# Changing a nanobody against ZapA

The target is cell division protein ZapA from *Hoylesella saccharolytica*: MAKDKRDKLKIRLTVYGKEFSVNTPREDEEYYRKAALLVTDLVNFYAERFNKHKEKDEIFLMTLIDVAFRFAKTAANTDAEPYKEVINMLSEEIEACLHETSDE

The starting nanobody, numbered sequentially along the chain: EVQLVESGGGLVEAGGSLRLSCVASGLDFDLYSMAWFRQVPGQEREFVSHIDWSGTSTYYADSVKGRFTISRDNAKNAMYLQMNELKPDDTAVYYCAALIGILGDIADPEMYKFWGQGTQVTVSS

Here is the predicted structure of the unmutated complex.
């Protein structure tokens, strides 16, 4: 399938109350919308459960590692090898941040 | 509207088996981890078992390990609990619950946003 940079749609995404504009082929719109919902749901979840003990940037990092972990686990099948090293590095750094903050 | 509906509870003799089902609607099921909790009147909800969003990681309370098996079928938006070698101490209302996040204590009921109405399991001696 050719990598075509033609912008077919300009869509507006709401992610945790923030709006983003994206240019996307029509067939990819559903993935952007699902991603926006997942991130919003995760930030809300972590904020609700941990807001007394975690600052906002820590909540966003928890959301980020959650998404990254899901990607890494799904990517563990045979067609995802190129992403393993990057994901491992990000996961280790995020975990270190969460552990250091949790000790307070 | 998110709904979780349990079924399969009932009365069974000690040593018997039951299979509980939880059918979900109104959510993107394959993004959620799922759990079973149980509650005896006057007691706090007790963690029974958890299965992650992918279905590949399962966890059990020590009191049910080896006797209960959790599973899920994402094509049917369903989660199951096979309960074997039932004991009178297993008598409780069993609840299914859904959790979007992967960080935190999966045995803490406060982590779970969506809950079913429960199904009664009664184990006679």
């Amino acid at each position: 399938m050719a990598k075509d940079k033609r912008d077919k749609l300009k869509i507006r995404l709401t992610v945790y109350g923030k709006e983003f504009s994206v240019n996307t082929p029509r067939e990819d719109e559903e993935y952007y919308r699902k991603a926006a919902l997942l991130v919003t749901d995760l930030v809300n979840f972590y904020a609700e459960r941990f807001n007394k003990h975690k600052e906002k940037d820590e909540i966003f990092l928890m959301t980020l590692i959650d998404v990254a972990f899901r990607f890494a686990k799904t990517a563990a099948n045979t067609d995802a090898e190129p992403y393993k090293e990057v994901i491992n590095m990000l996961s280790e750094e995020i975990e270190a941040c969460l552990h250091e903050t949790s000790d307070e | 509207e998110v709904q979780l509906v349990e079924s399969g509870g009932g009365l069974v003799e000690a040593g018997g088996s039951l299979r509980l089902s939880c059918v979900a609607s109104g959510l993107d099921f394959d993004l959620y981890s799922m759990a079973w909790f149980r509650q005896v009147p006057g007691q706090e909800r007790e963690f029974v078992s958890h299965i992650d969003w992918s279905g590949t990681s399962t966890y059990y309370a020590d009191s049910v390990k080896g006797r209960f098996t959790i599973s899920r079928d994402n094509a049917k938006n369903a989660m199951y609990l096979q309960m074997n070698e039932l004991k009178p101490d297993d008598t409780a209302v069993y609840y299914c619950a859904a959790l979007i996040g992967i960080l935190g204590d999966i045995a803490d009921p406060e982590m779970y946003k969506f809950w079913g109405q429960g199904t009664q399991v009664t184990v006679s001696s």

All structures and changes in binding described here are computed predictions, not measurements.

## CDR2 at target K73, and the middle of CDR3

T56D is likely a wash, and the starting nanobody remains the best design so far. In CDR2, T56 hydrogen-bonds to target K73, whereas D56 simply rests against it. No salt bridge appears, perhaps because binder D52 already pairs with that lysine.

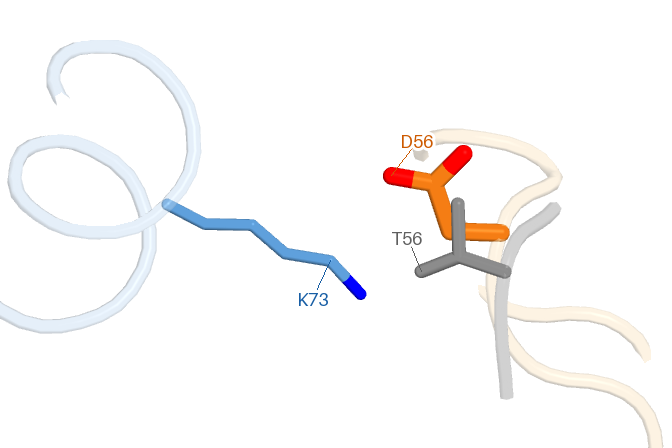
T56D beside target K73, with the old side chain gray, the new one orange and target residues blue. Dashes in these pictures mark polar contacts in a single prediction; only those that persist from model to model count as bonds in the text.

Modelling places L99Y+I100Y+L103I+Y112Q, all in CDR3, below the best design so far, so it is set aside. Y99 keeps target F45, I103 adds target I65, and position 112 still just grazes target R49. Y100 keeps target L38 and L42 and gains D41, but loses F45 and the backbone hydrogen bond to R70. Binder L31 also leaves target K34. A poorly fitting tyrosine at 100 is plausible, though no variant isolates it.

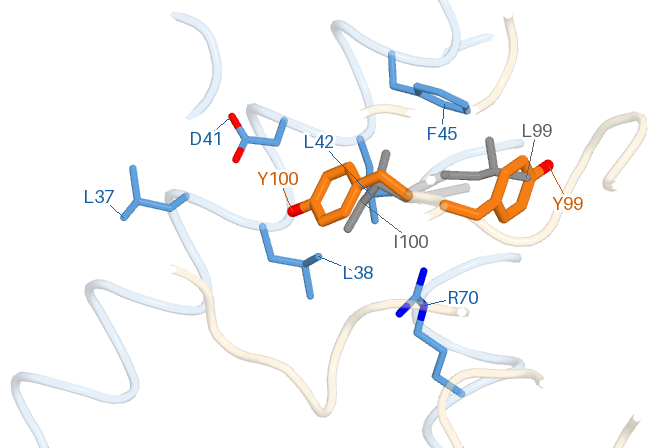
I100Y and L99Y with target L37, L38, D41, L42, F45 and R70.

In the S57A variant, predicted recognition of the target is intact, and the change is not kept. Removing this CDR2 hydroxyl removes a hydrogen bond to target K73, and binder M111 slips off target R49. Neither contact seems essential.

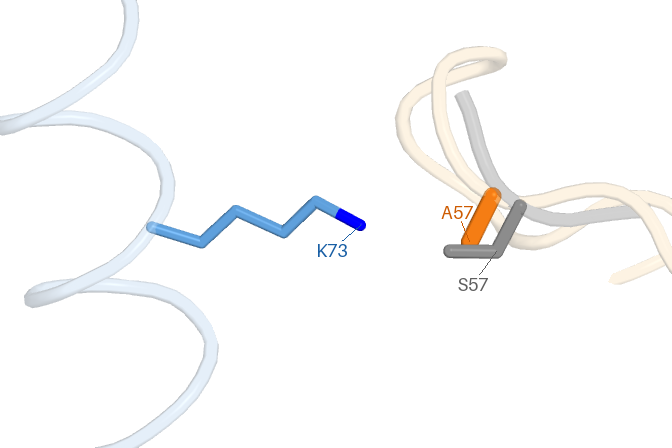
S57A near target K73.

## CDR1 beside target K34, L38 and D41

With L31K, the binder is expected to hold as tightly as the best design so far, which stays in place. Lysine loses the leucine's packing on target K34 but keeps L38 and the backbone hydrogen bond to R70. Binder I100 picks up target D41.

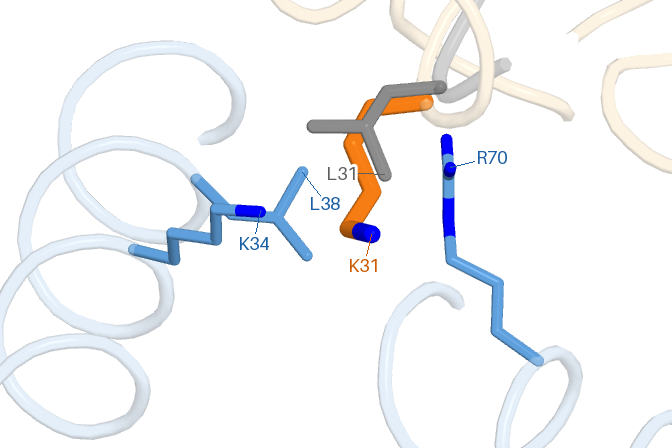
L31K with target K34, L38 and R70.

L31Q is likely neutral too, and is not kept. Glutamine likewise gives up target K34 while holding L38 and R70. Position 31 apparently tolerates a polar tip, as long as the carbon stem covers L38 and the backbone stays put.

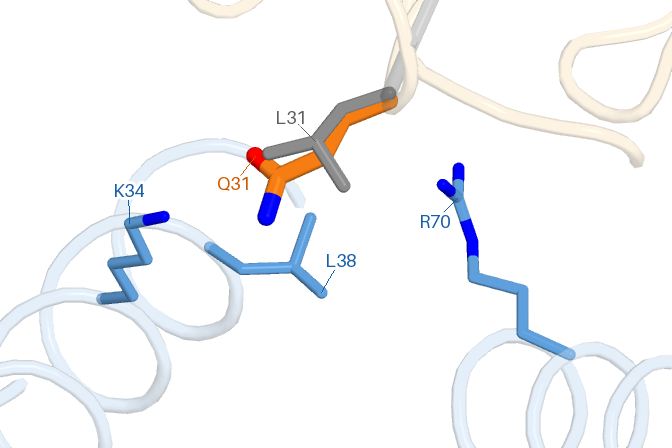
L31Q with target K34, L38 and R70.

The prediction puts Y32F level with the best design so far, which it does not replace. Y32 only brushes target D41, and without the hydroxyl F32 has no lasting contact. Binder L31 and M111 lose target K34 and R49, respectively, at no evident cost.

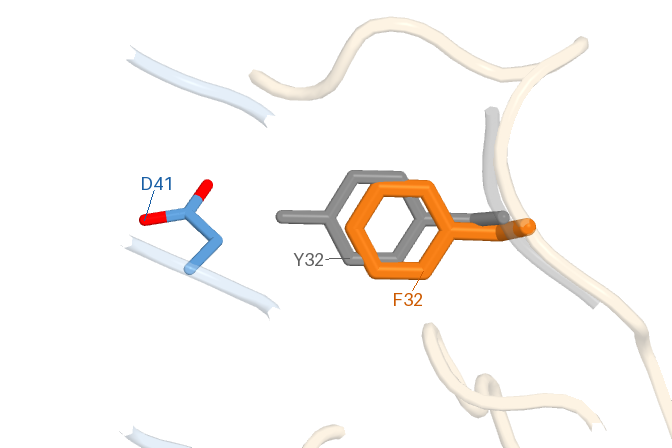
Y32F near target D41.

## CDR3 along target F45, Y46 and R49

In the M111L variant, modelled recognition holds steady, so methionine stays. M111 lies against target F45, R49 and F50, and the shorter leucine reaches just F45 and R49. The F50 contact looks dispensable.

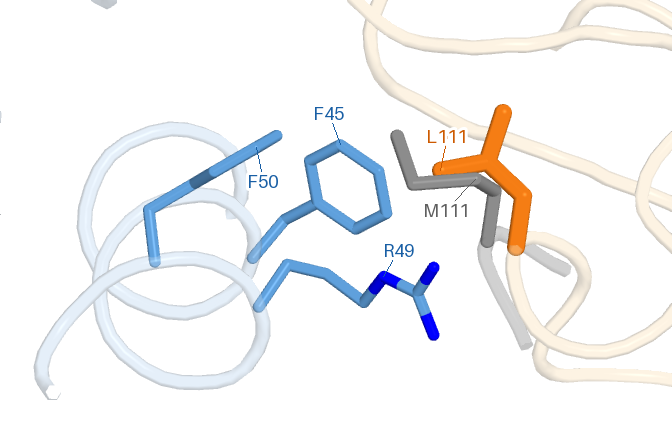
M111L with target F45, R49 and F50.

With I102R, the binder is predicted to be looser than the best design so far, and the change is dropped. I102 packs against target D66 and F69 while its backbone hydrogen-bonds to Y46 and D66. The arginine variant cannot be placed reliably. Despite the acidic D66, a long cation may fit badly this close to target F69, R70 and K73.

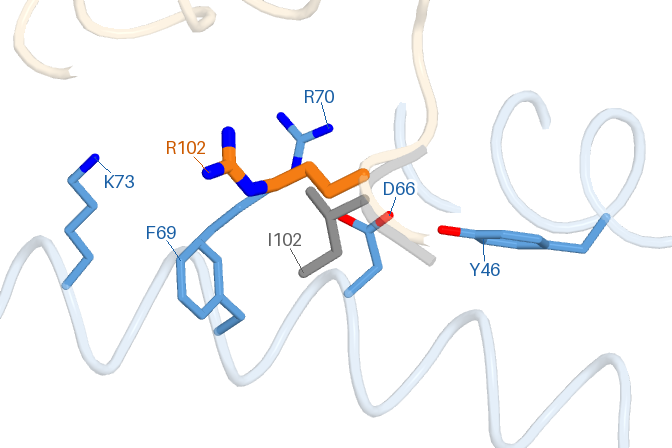
I102R with target Y46, D66, F69, R70 and K73.

T56G+L99E+M111G+K113R is likely a setback and is also dropped. It removes the T56 hydroxyl that binds target K73, replaces two hydrophobic residues on target F45, and alters a marginal contact with R49. The modelled complex is too uncertain to show new contacts, so uncovering F45 is only a possible cause.

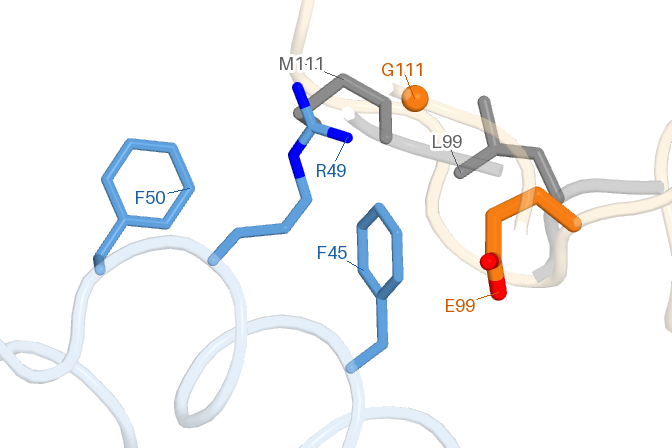
M111G and L99E with target F45, R49 and F50.

Computation ranks Y112N alongside the best design so far, which is retained. The tyrosine scarcely reaches target R49 and asparagine makes no stable contact, while binder I100 gains target D41. Position 112 seems peripheral.

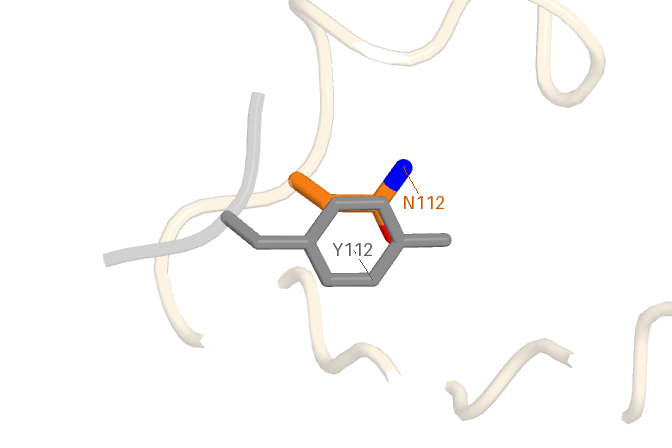
Y112N, with no target residue close enough to draw.

In the K113Y variant, predicted recognition is about the same, and the starting sequence still stands. K113 hardly meets target R49, whereas tyrosine packs on F45, E48 and R49 and hydrogen-bonds to E48. These added contacts do not explain the flat outcome: a larger interface need not be a better one.

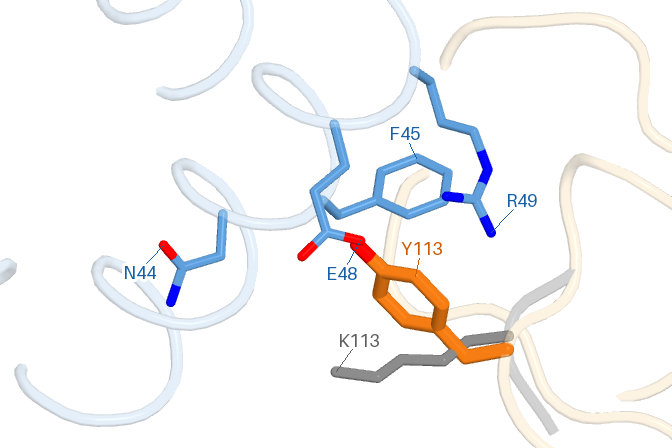
K113Y with target N44, F45, E48 and R49.

## The flanks at target K34 and R49

With D28Y, the binder is predicted to be tighter than the best design so far, and the change is carried forward. In CDR1, D28 forms a salt bridge with target K34. Tyrosine instead lies against K34 and L37. An exposed ion pair competes with water, so covering the lysine's carbon chain and a leucine may be worth more.

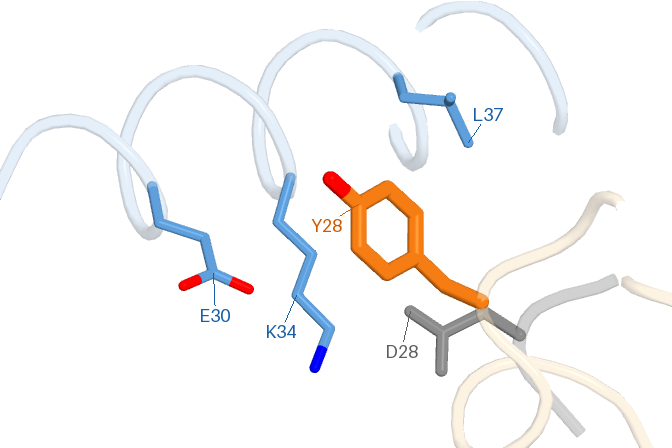
D28Y with target E30, K34 and L37.

D30T is likely a step back, so aspartate stays. In the design carrying Y28, binder D30 makes the salt bridge to target K34, which threonine only skims. The lysine seems to benefit from an acidic partner, here at position 30.

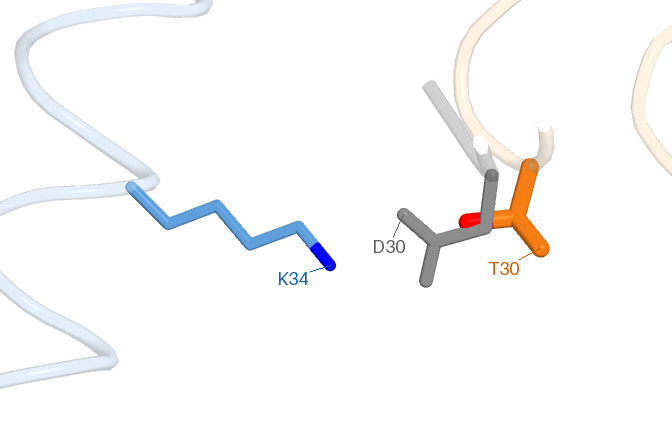
D30T near target K34.

Modelling places M111D above the best design so far, and it joins D28Y. Here methionine packs on target F45 and F50. Aspartate keeps F45, gives up F50, and both packs against and forms a salt bridge with R49. Binder Y28 also gains target E30. Since leucine touched R49 without benefit, the charge is the probable source of the gain.

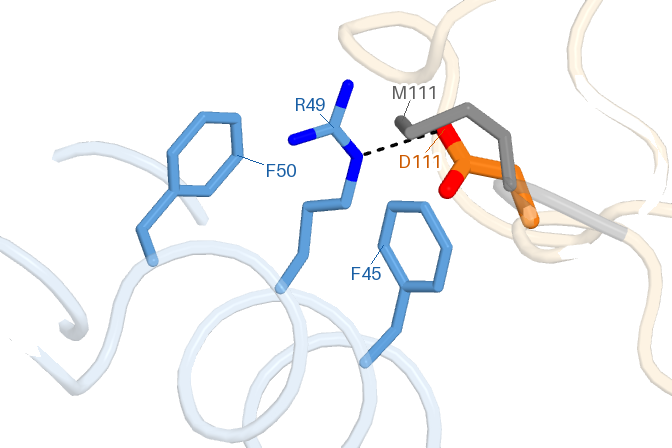
M111D with target F45, R49 and F50.

## The three loops across the target's helices

In the Y32R+S57R+G104N+D111I variant, predicted recognition is far poorer, and none of these changes is kept. R32 turns what is now a hydrogen bond to target D41 into a salt bridge, and N104 in CDR3 settles on target F45. However, R57 replaces a hydrogen bond to target K73 with a nearby like charge, and I111 forfeits the R49 salt bridge. Binder Y28 loses target E30, and binder L99 loses F45. Both unfavorable charge changes could contribute, but their shares cannot be separated.

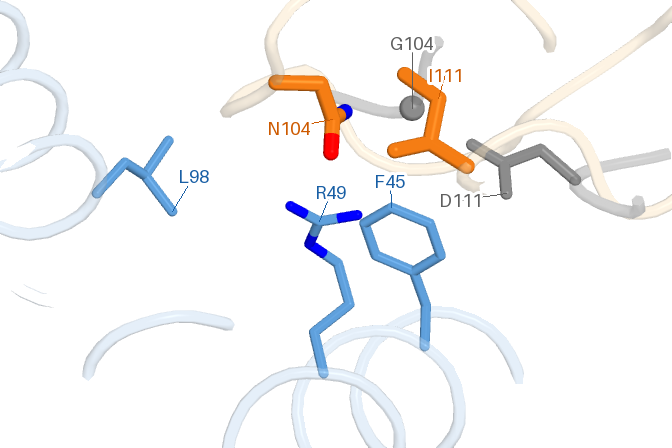
D111I and G104N with target F45, R49 and L98.

With T56W, the binder is expected to be as tight as the best design so far, and threonine stays. Tryptophan trades the hydrogen bond to target K73 for packing across K73, T74 and N77. As with T56D, that bond appears replaceable.

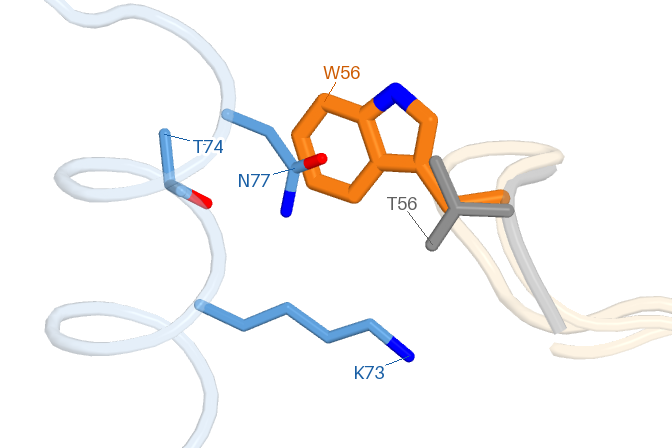
T56W with target K73, T74 and N77.

Y28R+L31E+I100M+D111I is likely a large setback and is discarded. R28 keeps target L37 and pairs with D41 but leaves E30 and K34. E31 also leaves K34 and brings a negative charge close to D41. M100 loses target L38 and F45, and I111 has only a backbone hydrogen bond to R49. Binder D30 and Y32 lose their bonds to target K34 and D41. Both variants containing D111I fare badly, but neither tests it alone.

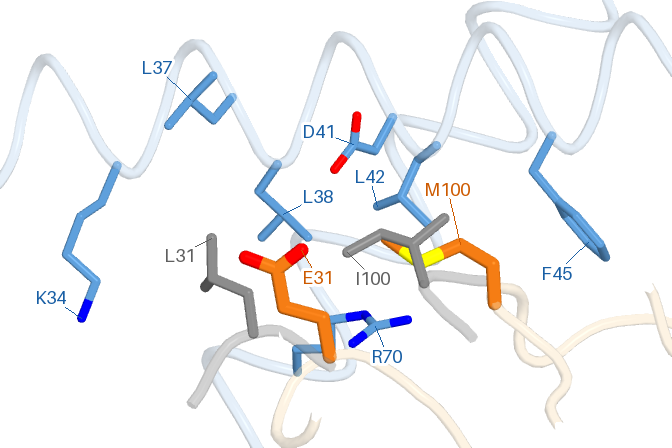
I100M and L31E with target K34, L37, L38, D41, L42, F45 and R70.

The prediction puts S54G+T56W+I102V+L103F above the best design so far, and all are carried forward. G54 gives up a faint CDR2 contact with target K73, and W56 again covers K73, T74 and N77. V102 loses the backbone hydrogen bond to target Y46 but keeps D66 and F69 and adds packing on R70. F103 extends the leucine's hold on target Y46 and M62 to I65, D66 and F69, and adds a backbone hydrogen bond to R49. Binder D111 stops packing on R49 but keeps its salt bridge. T56W alone was neutral, so fuller packing at 102 and 103 is an attractive explanation, though unproven.

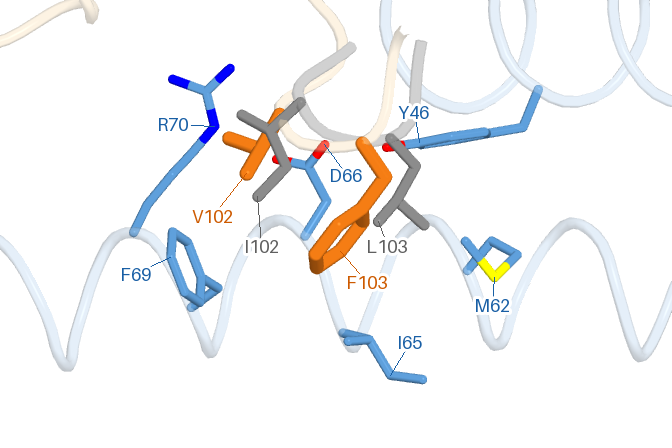
L103F and I102V with target Y46, M62, I65, D66, F69 and R70.

## What ZapA wants from a binder

The best design overall carries D28Y+S54G+T56W+I102V+L103F+M111D. It has a confidently modelled interface and is predicted to bind far better than the start.

Its sequence: EVQLVESGGGLVEAGGSLRLSCVASGLYFDLYSMAWFRQVPGQEREFVSHIDWGGWSTYYADSVKGRFTISRDNAKNAMYLQMNELKPDDTAVYYCAALIGVFGDIADPEDYKFWGQGTQVTVSS

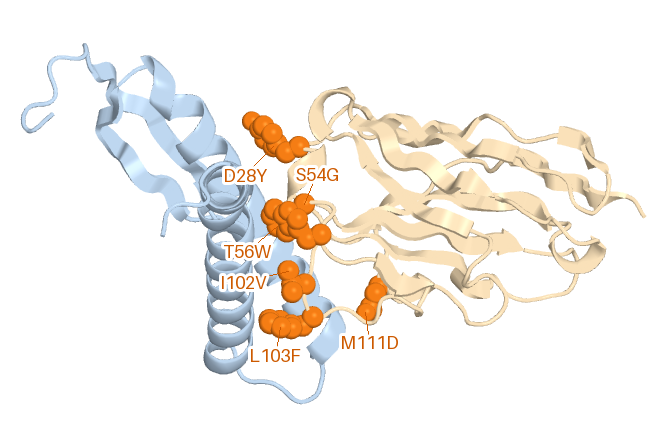
The final complex, with the target pale blue, the binder pale orange and side chains that differ from the start as orange spheres.

The predictions favor a hydrophobic CDR3 center. Binder L99 and I100 cover the patch of target L38, L42 and F45, while a compact branched residue at 102 and phenylalanine at 103 cover target Y46, M62, I65 and F69. Backbone hydrogen bonds from binder 31 and 100 to target R70, from 102 to D66, and from 103 to Y46 and R49 hold the loops against the helices.

Around that center, they favor an aromatic at binder 28 over target K34 and L37, and acids facing the target's cations: D30 at K34 and D111 at R49. Binder D52 at target K73, and W53 beside it, belong to this interface too but were never varied. Binder positions 31, 32, 56, 57, 112 and 113 tolerate the single changes tried.

The predictions argue against arginine at 102 and against removing the acid at 30. Less certainly, because the changes came in groups, they discourage replacing I100, stripping the cover from target F45, losing the acid at 111, and placing like charges beside target K73 or D41.